Side-chain replacements in a minibinder for an Arthrobacter PKD domain-containing protein

Target sequence: MPVVTIEFFRRLPIAPSGLTVEPVPHTLVGAETNVYATPNEQTFNEEIDGFDVTVRAIPTSYTWSYGDGSSLGPTSQPGGPLPADRLGEKTATSHRYTETGDVQISLTTTYRGEYSINGSAWIAISGEAQITSATVELSVWRSVVNNYADNCLDNPEGAGC

Starting binder, 76 residues: REVEMDRRFRIFRADDKVVFEFRKGDGAVRIEFYKDETPPPDPDDEFDDEIDFFDQLLIINMIFSFLEEYLKEVRQ

Predicted complex (target, then binder):
């Protein structure tokens, strides 16, 4: 009877959980930038010593690196999308940048494993695997809003033109 | 480089900033986006709070969409 070890589990081609950033590819200092995971339980079918072995990788926690030295997690909350008209609002997994520049955001997902031999009851694999996403690049800007009594379109010689 | 779309707004790049200007009444609102740590701060020029982060985030991302398309047309 085969045993699926943590070493075998970690060698499986476990795909990373999806990483979504809102907005992308540009955000602002002081604005809430939303990040969230798309959880992805996966199943692998293996043949070991003549047995049909099904292995499933189950996401259990998420850690975001925001690219400015800060992070969030590990947490079991994957977050979620903002409603279309609420961009910039705080979420459980959003982040506010304090400096301009370019950052790379990544998501590390922790997976636990279970296996079944010839369709039998699931057996837990002791240990975990961690899979890190590709990075999402984000540029952070600072904004200034000014009001003018005249405009450059009608008066190109006006103030601020 | 400057991109001007219609007579209602103007998009341009200058030094360390990208600027979106649009007509509001007889005047204009200008939103300046800086990538540099040393912006020209003037706390007294914020008289209109109708341009919130939602609008600014939409604008900054839309501006680069327009600039990318323009650069494709210029190159081929």
């Amino acid at each position: 009877m085969p045993v699926v070890t943590i070493e075998f589990f970690r060698r499986l081609p476990i795909a990373p959980s999806g990483l979504t950033v809102e907005p992308v590819p540009h955000t602002l200092v002081g604005a809430e930038t939303n990040v969230y995971a798309t959880p992805n339980e996966q199943t692998f079918n293996e043949e070991i010593d003549g047995f049909d072995v099904t292995v499933r990788a189950i996401p259990t926690s998420y850690t975001w690196s925001y690219g400015d030295g800060s992070s969030l997690g590990p947490t079991s909350q994957p977050g979620g999308p903002l409603p279309a008209d609420r961009l910039g609002e705080k979420t459980a997994t959003s982040h506010r940048y304090t400096e301009t520049g370019d950052v790379q955001i990544s998501l590390t997902t922790t997976y636990r494993g279970e296996y079944s031999i010839n369709g039998s009851a699931w057996i837990a694999i002791s240990g975990e695997a961690q899979i890190t996403s590709a990075t999402v690049e984000l540029s952070v800007w600072r904004s200034v809003v000014n009001n003018y009594a005249d405009n450059c379109l009608d008066n190109p010689e006006g103030a601020g033109c | 480089r400057e991109v001007e779309m219609d007579r209602r707004f103007r998009i341009f790049r200058a030094d360390d900033k990208v600027v979106f200007e649009f007509r509001k009444g007889d005047g204009a609102v200008r939103i300046e986006f800086y990538k540099d740590e040393t912006p020209p701060p003037d706390p007294d020029d914020e008289f209109d709070d109708e341009i919130d982060f939602f609008d600014q985030l939409l604008i900054i991302n839309m501006i680069f969409s327009f600039l990318e398309e323009y650069l494709k047309e210029v190159r081929q």

The binder's third strand pairs, backbone to backbone, with target residues R142 to Y148. Its helix covers a largely nonpolar patch around target H26, L28, L87 and W141, and a long loop connects strand and helix. All structures and outcomes here are computed, not measured, and real binding may differ. Each variant makes its replacements in the binder, starting from the best design so far.

1. Problem: Do E21K and N61G make this a better binder? Solution: No, the prediction is a worse one. K21 exchanges a hydrogen bond to the backbone of target C152 for one to C161. G61 loses the hydrogen bond and packing with target H26, and glycine may also loosen the helix. The starting design stays.

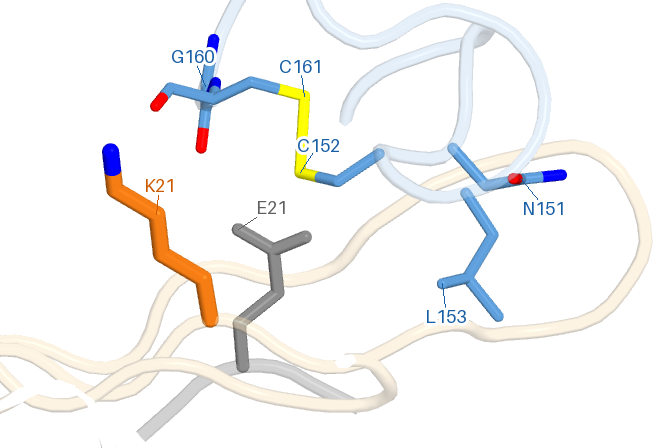
E21K near target C152 and C161, with the old side chain gray, the new one orange and target residues blue. Throughout, dashed lines are the polar contacts of just the one model drawn; only those that persist from model to model count as bonds in the text.

2. Problem: Were the binder to carry E37D and D45A, how would it fare? Solution: Better, by prediction, and both are carried forward. The shorter D37 gives up hydrogen bonds to target T100 but keeps its salt bridge to R142 and no longer crowds the like-charged E99. A45 rests against target N146 and Y148, where aspartate only grazed the surface. Less repulsion, closer packing or both may explain the gain.

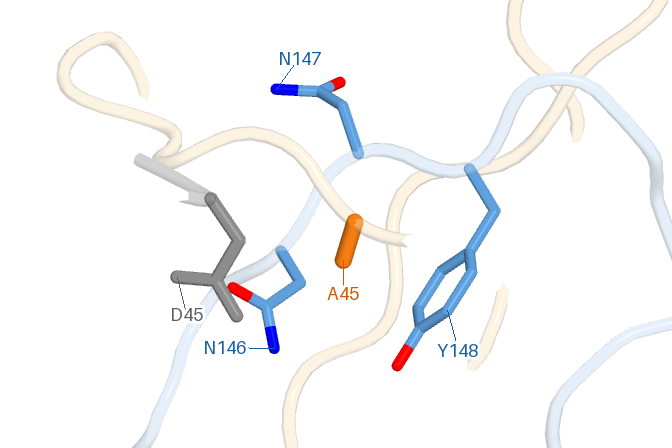
D45A beside target N146, N147 and Y148, with the old binder overlaid on the new pose.

3. Problem: Do A28V and E32Y improve or worsen predicted binding? Solution: They improve it, and both are kept. The two positions retain their backbone pairing with target Y148 and V144. V28 leaves target N151, while Y32 adds packing against V144. Valine and tyrosine both suit strands, so they may steady the pairing edge.

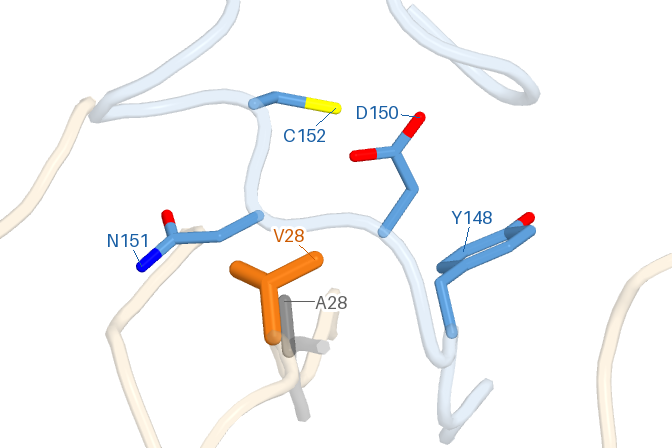
A28V near target Y148, D150 and N151.

4. Problem: With A45P and N61Q, does the modelled binder become less sticky? Solution: Yes, it is predicted to be far less sticky. P45 loses alanine's contacts with target N146 and Y148, perhaps because proline restricts the loop's backbone. The longer Q61 touches target P23 instead of hydrogen bonding to H26. Neither is kept.

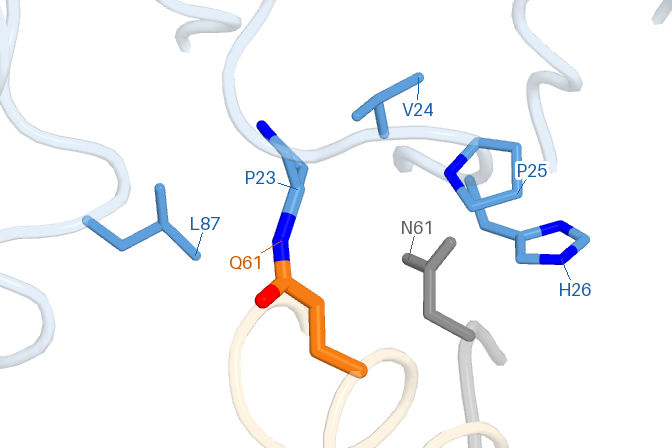
N61Q near target P23 and H26.

5. Problem: Would K35P and F53I be worth keeping? Solution: No, predicted binding declines sharply. P35 still reaches target T100 and W141, but cannot supply lysine's salt bridge to D102 and loses the hydrogen bond to S139. In the helix, the smaller I53 holds target L28 and A31 but lets go of G30.

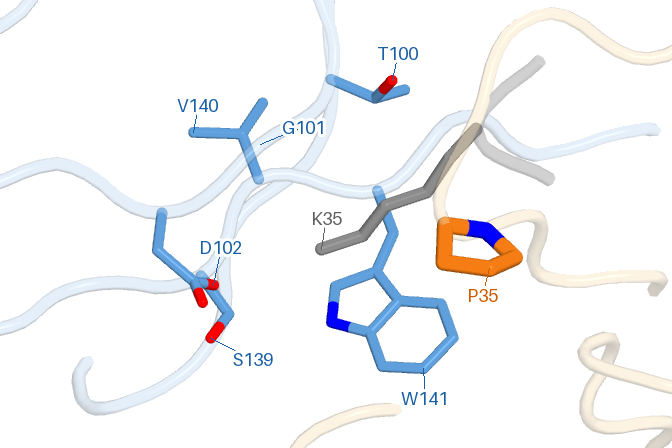
K35P among target T100, D102, S139 and W141.

6. Problem: After F9V and P39G, is the binder expected to attach better? Solution: No, much less well, so both are dropped. G39 loses proline's packing against target V144 and probably makes the loop more flexible. Position 9 has no lasting contact with the target either way, so any effect there is presumably indirect.

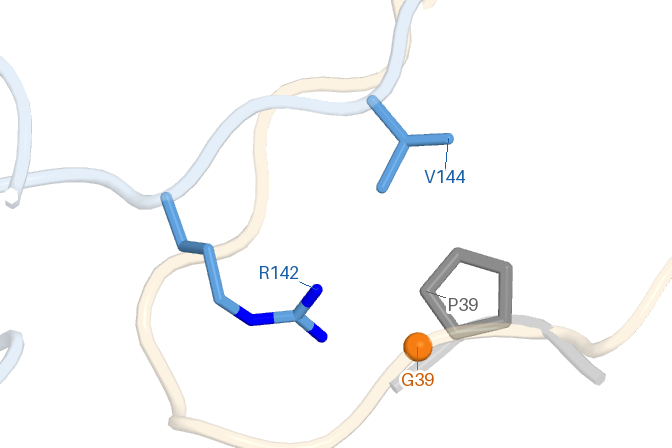
P39G beside target R142 and V144.

7. Problem: Do K35P and D48P make a better binder? Solution: No, a far worse one is predicted and set aside. The links from position 35 to target D102 and S139 vanish again, and P48 only brushes target N147, where aspartate packed. Two large declines sharing K35P suggest that the lysine matters, though it is never replaced alone.

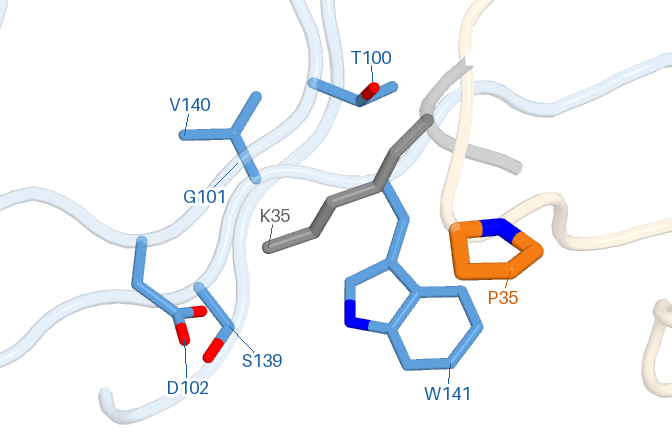
K35P with target D102, S139 and V140 nearby.

8. Problem: With F33Y and F64V, how would the binder compare with the best design so far? Solution: It is predicted to do better, and both are carried forward. Y33 stays against target L28 and S143 but leaves W141, while the smaller V64 still reaches target H26 and W141. Elsewhere, binder Y32 shifts from target V144 to Y148, and binder D36 gains a backbone hydrogen bond to target R142. These contacts do not single out a cause.

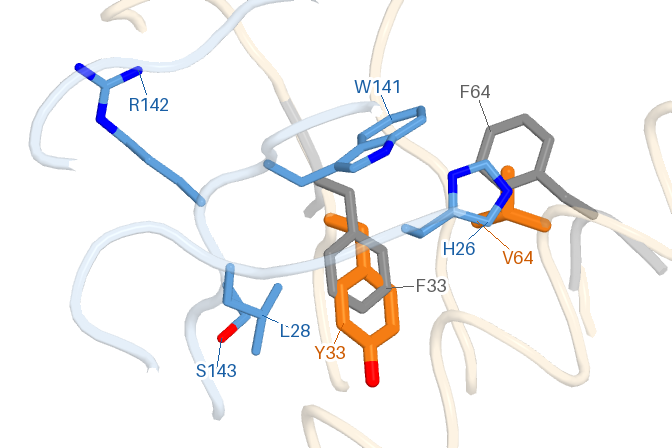
F33Y and F64V around target H26, L28, W141 and S143.

9. Problem: Do Y34N and P41D help or harm computed binding? Solution: They harm it greatly and are discarded. N34 keeps its backbone pairing with target R142 but loses the tyrosine's packing against R142 and V144. At position 41, backbone hydrogen bonds to target N146 and Y148 disappear, along with contact with G160. Both rings may help seat the binder along the target strand.

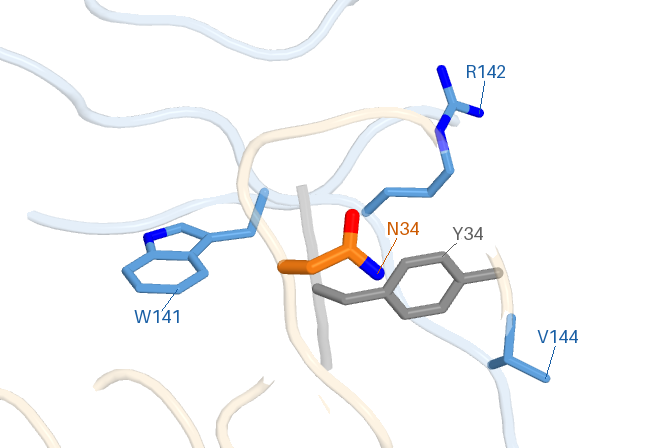
Y34N beside target W141, R142 and V144.

10. Problem: Do D44Y and E46T leave the modelled binder less sticky? Solution: Yes, far less, and neither is retained. Y44 loses backbone pairing with target N147, packing against Y148 and a hydrogen bond to A149. T46 pairs with target N147 instead, suggesting that the loop settles into a less favorable arrangement.

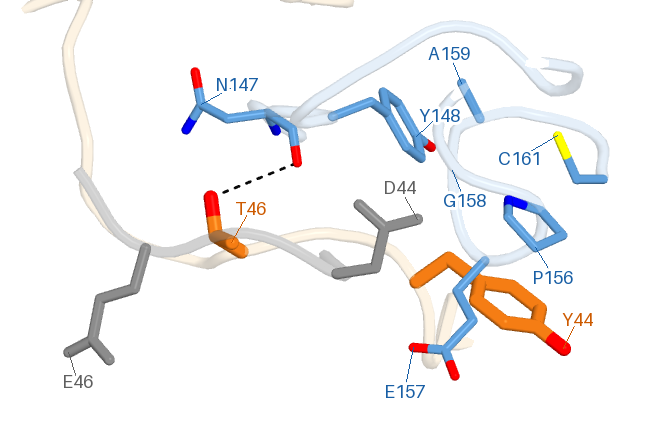
D44Y and E46T near target N147, Y148 and A159.

11. Problem: If F22R and I60L were adopted, would they be worth keeping? Solution: No, predicted binding declines. L60 retains target H26, L28 and W141 and adds T27, while position 22 makes no stable contact before or after. These contacts leave the decline unexplained, although swapping an aromatic ring for a charge could disturb the binder's own fold.

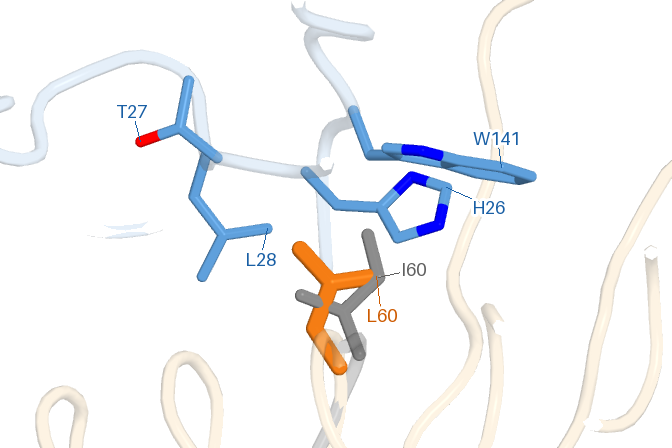
I60L among target H26, T27, L28 and W141.

12. Problem: After I31V and I60L, is the binder predicted to attach better? Solution: No, about as before, so the best design so far stands. V31 still lies against target V145, and L60 again adds target T27, though binder N61 loses target H26. These conservative nonpolar replacements seem tolerated together, which points to F22R as the likelier liability in variant 11.

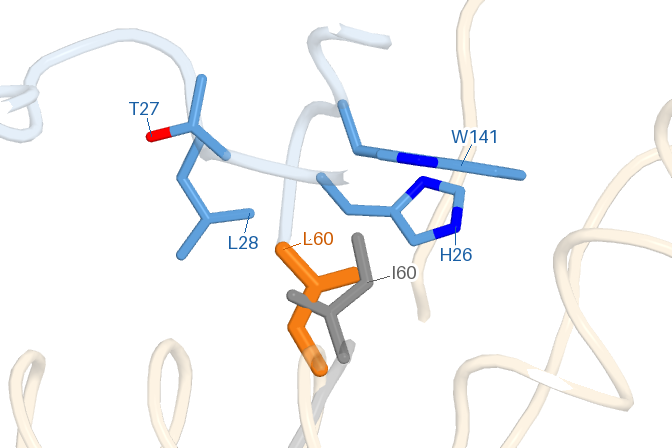
I60L with target H26, T27, L28 and W141 alongside.

13. Problem: Do P41D and I60L make this binder better? Solution: No, it is predicted to be far worse, and both are dropped. L60 makes its familiar contacts, while position 41 again loses target N146, Y148 and G160. Read alongside variants 9 and 12, this suggests that the rigid proline holds the loop's backbone in place for hydrogen bonding.

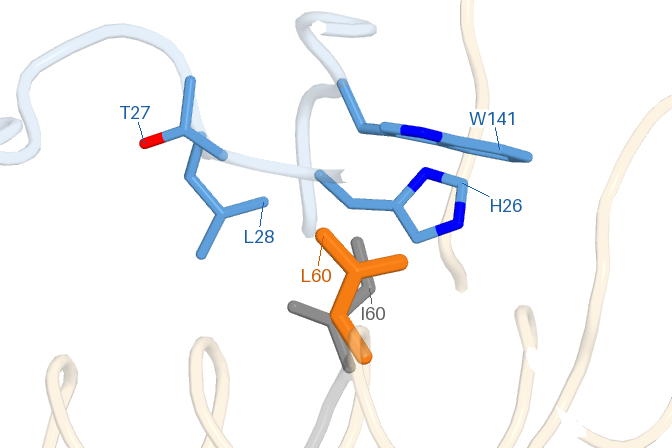
I60L near target H26, L28 and W141.

14. Problem: Were the binder to carry Y33A and S65N, how would it fare? Solution: Far worse, by prediction, so neither stays. A33 touches target W141 but no longer L28 or S143, and removing the ring probably leaves a hollow. N65 trades serine's hydrogen bond to target H26 for packing against P25. Either loss could contribute.

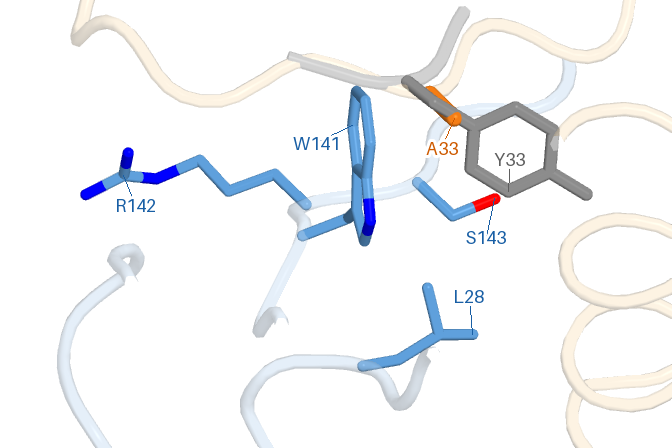
Y33A among target L28, W141 and S143.

15. Problem: Do Y32T and I60L improve or worsen expected binding? Solution: They worsen it considerably and are not kept. T32 preserves backbone pairing with target V144 but loses the ring's contact with Y148, and binder P40 and P41 each lose a contact too. Since L60 sits as it does in variant 12, the missing tyrosine is the likelier cause.

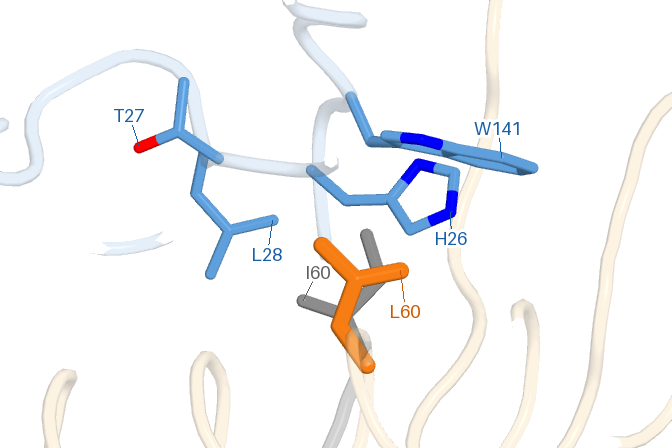
I60L beside target T27, L28 and W141.

16. Problem: With P43H and D49L, does the modelled binder become less sticky? Solution: Yes, much less, so both are rejected. H43 touches target N147 as well as N146, but lacks proline's stiffness. L49 makes a backbone hydrogen bond to target N147 yet loses aspartate's packing against V145 and N147. A disturbed loop is a plausible reason.

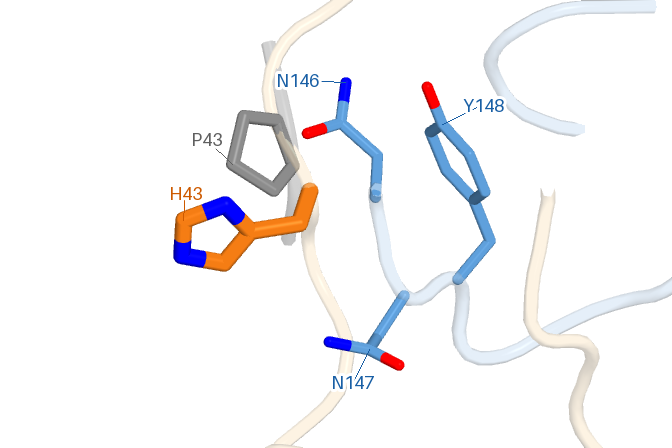
P43H beside target N146, N147 and Y148.

The best design overall is variant 8, which combines E37D, D45A, A28V, E32Y, F33Y and F64V. It is predicted to be far better than the starting binder, and its interface is modelled with confidence.

Final sequence: REVEMDRRFRIFRADDKVVFEFRKGDGVVRIYYYKDDTPPPDPDAEFDDEIDFFDQLLIINMIVSFLEEYLKEVRQ

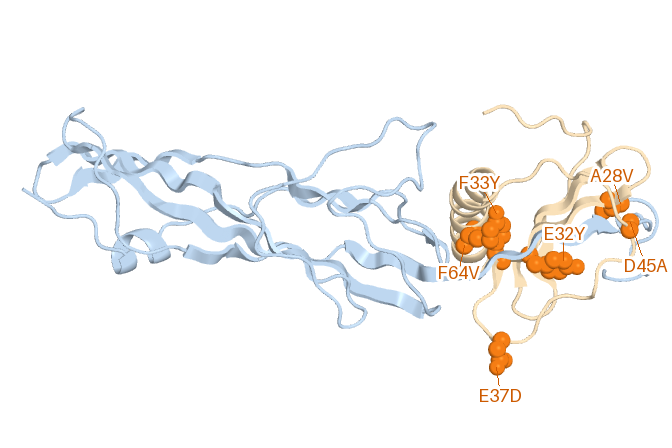
The whole final complex, with the target pale blue, the binder pale orange and side chains that differ from the start as orange spheres.

Because replacements come in pairs, preferences at single positions are inferences. The predictions favor a binder strand that pairs with target R142 to Y148 through positions 28, 30, 32 and 34, with valine at 28, a branched nonpolar side chain at 31 and aromatic rings at 32 to 34.

In the binder's loop, they favor a positive K35 facing target D102, a short acid at 37, prolines at 39, 41 and 43, and a small A45, with D44 and D49 beside target N147. On the helix, they favor nonpolar F53, F54, L57, I60 and V64 over the target's H26, L28, L87 and W141 patch, with binder N61 and S65 hydrogen bonding to target H26. Leucine appears tolerable at binder position 60, with no evident gain.

The predictions argue against removing the binder strand's rings or the charge of K35, adding or removing loop prolines at the positions tried, placing arginine at 22, and replacing N61 with glycine or glutamine.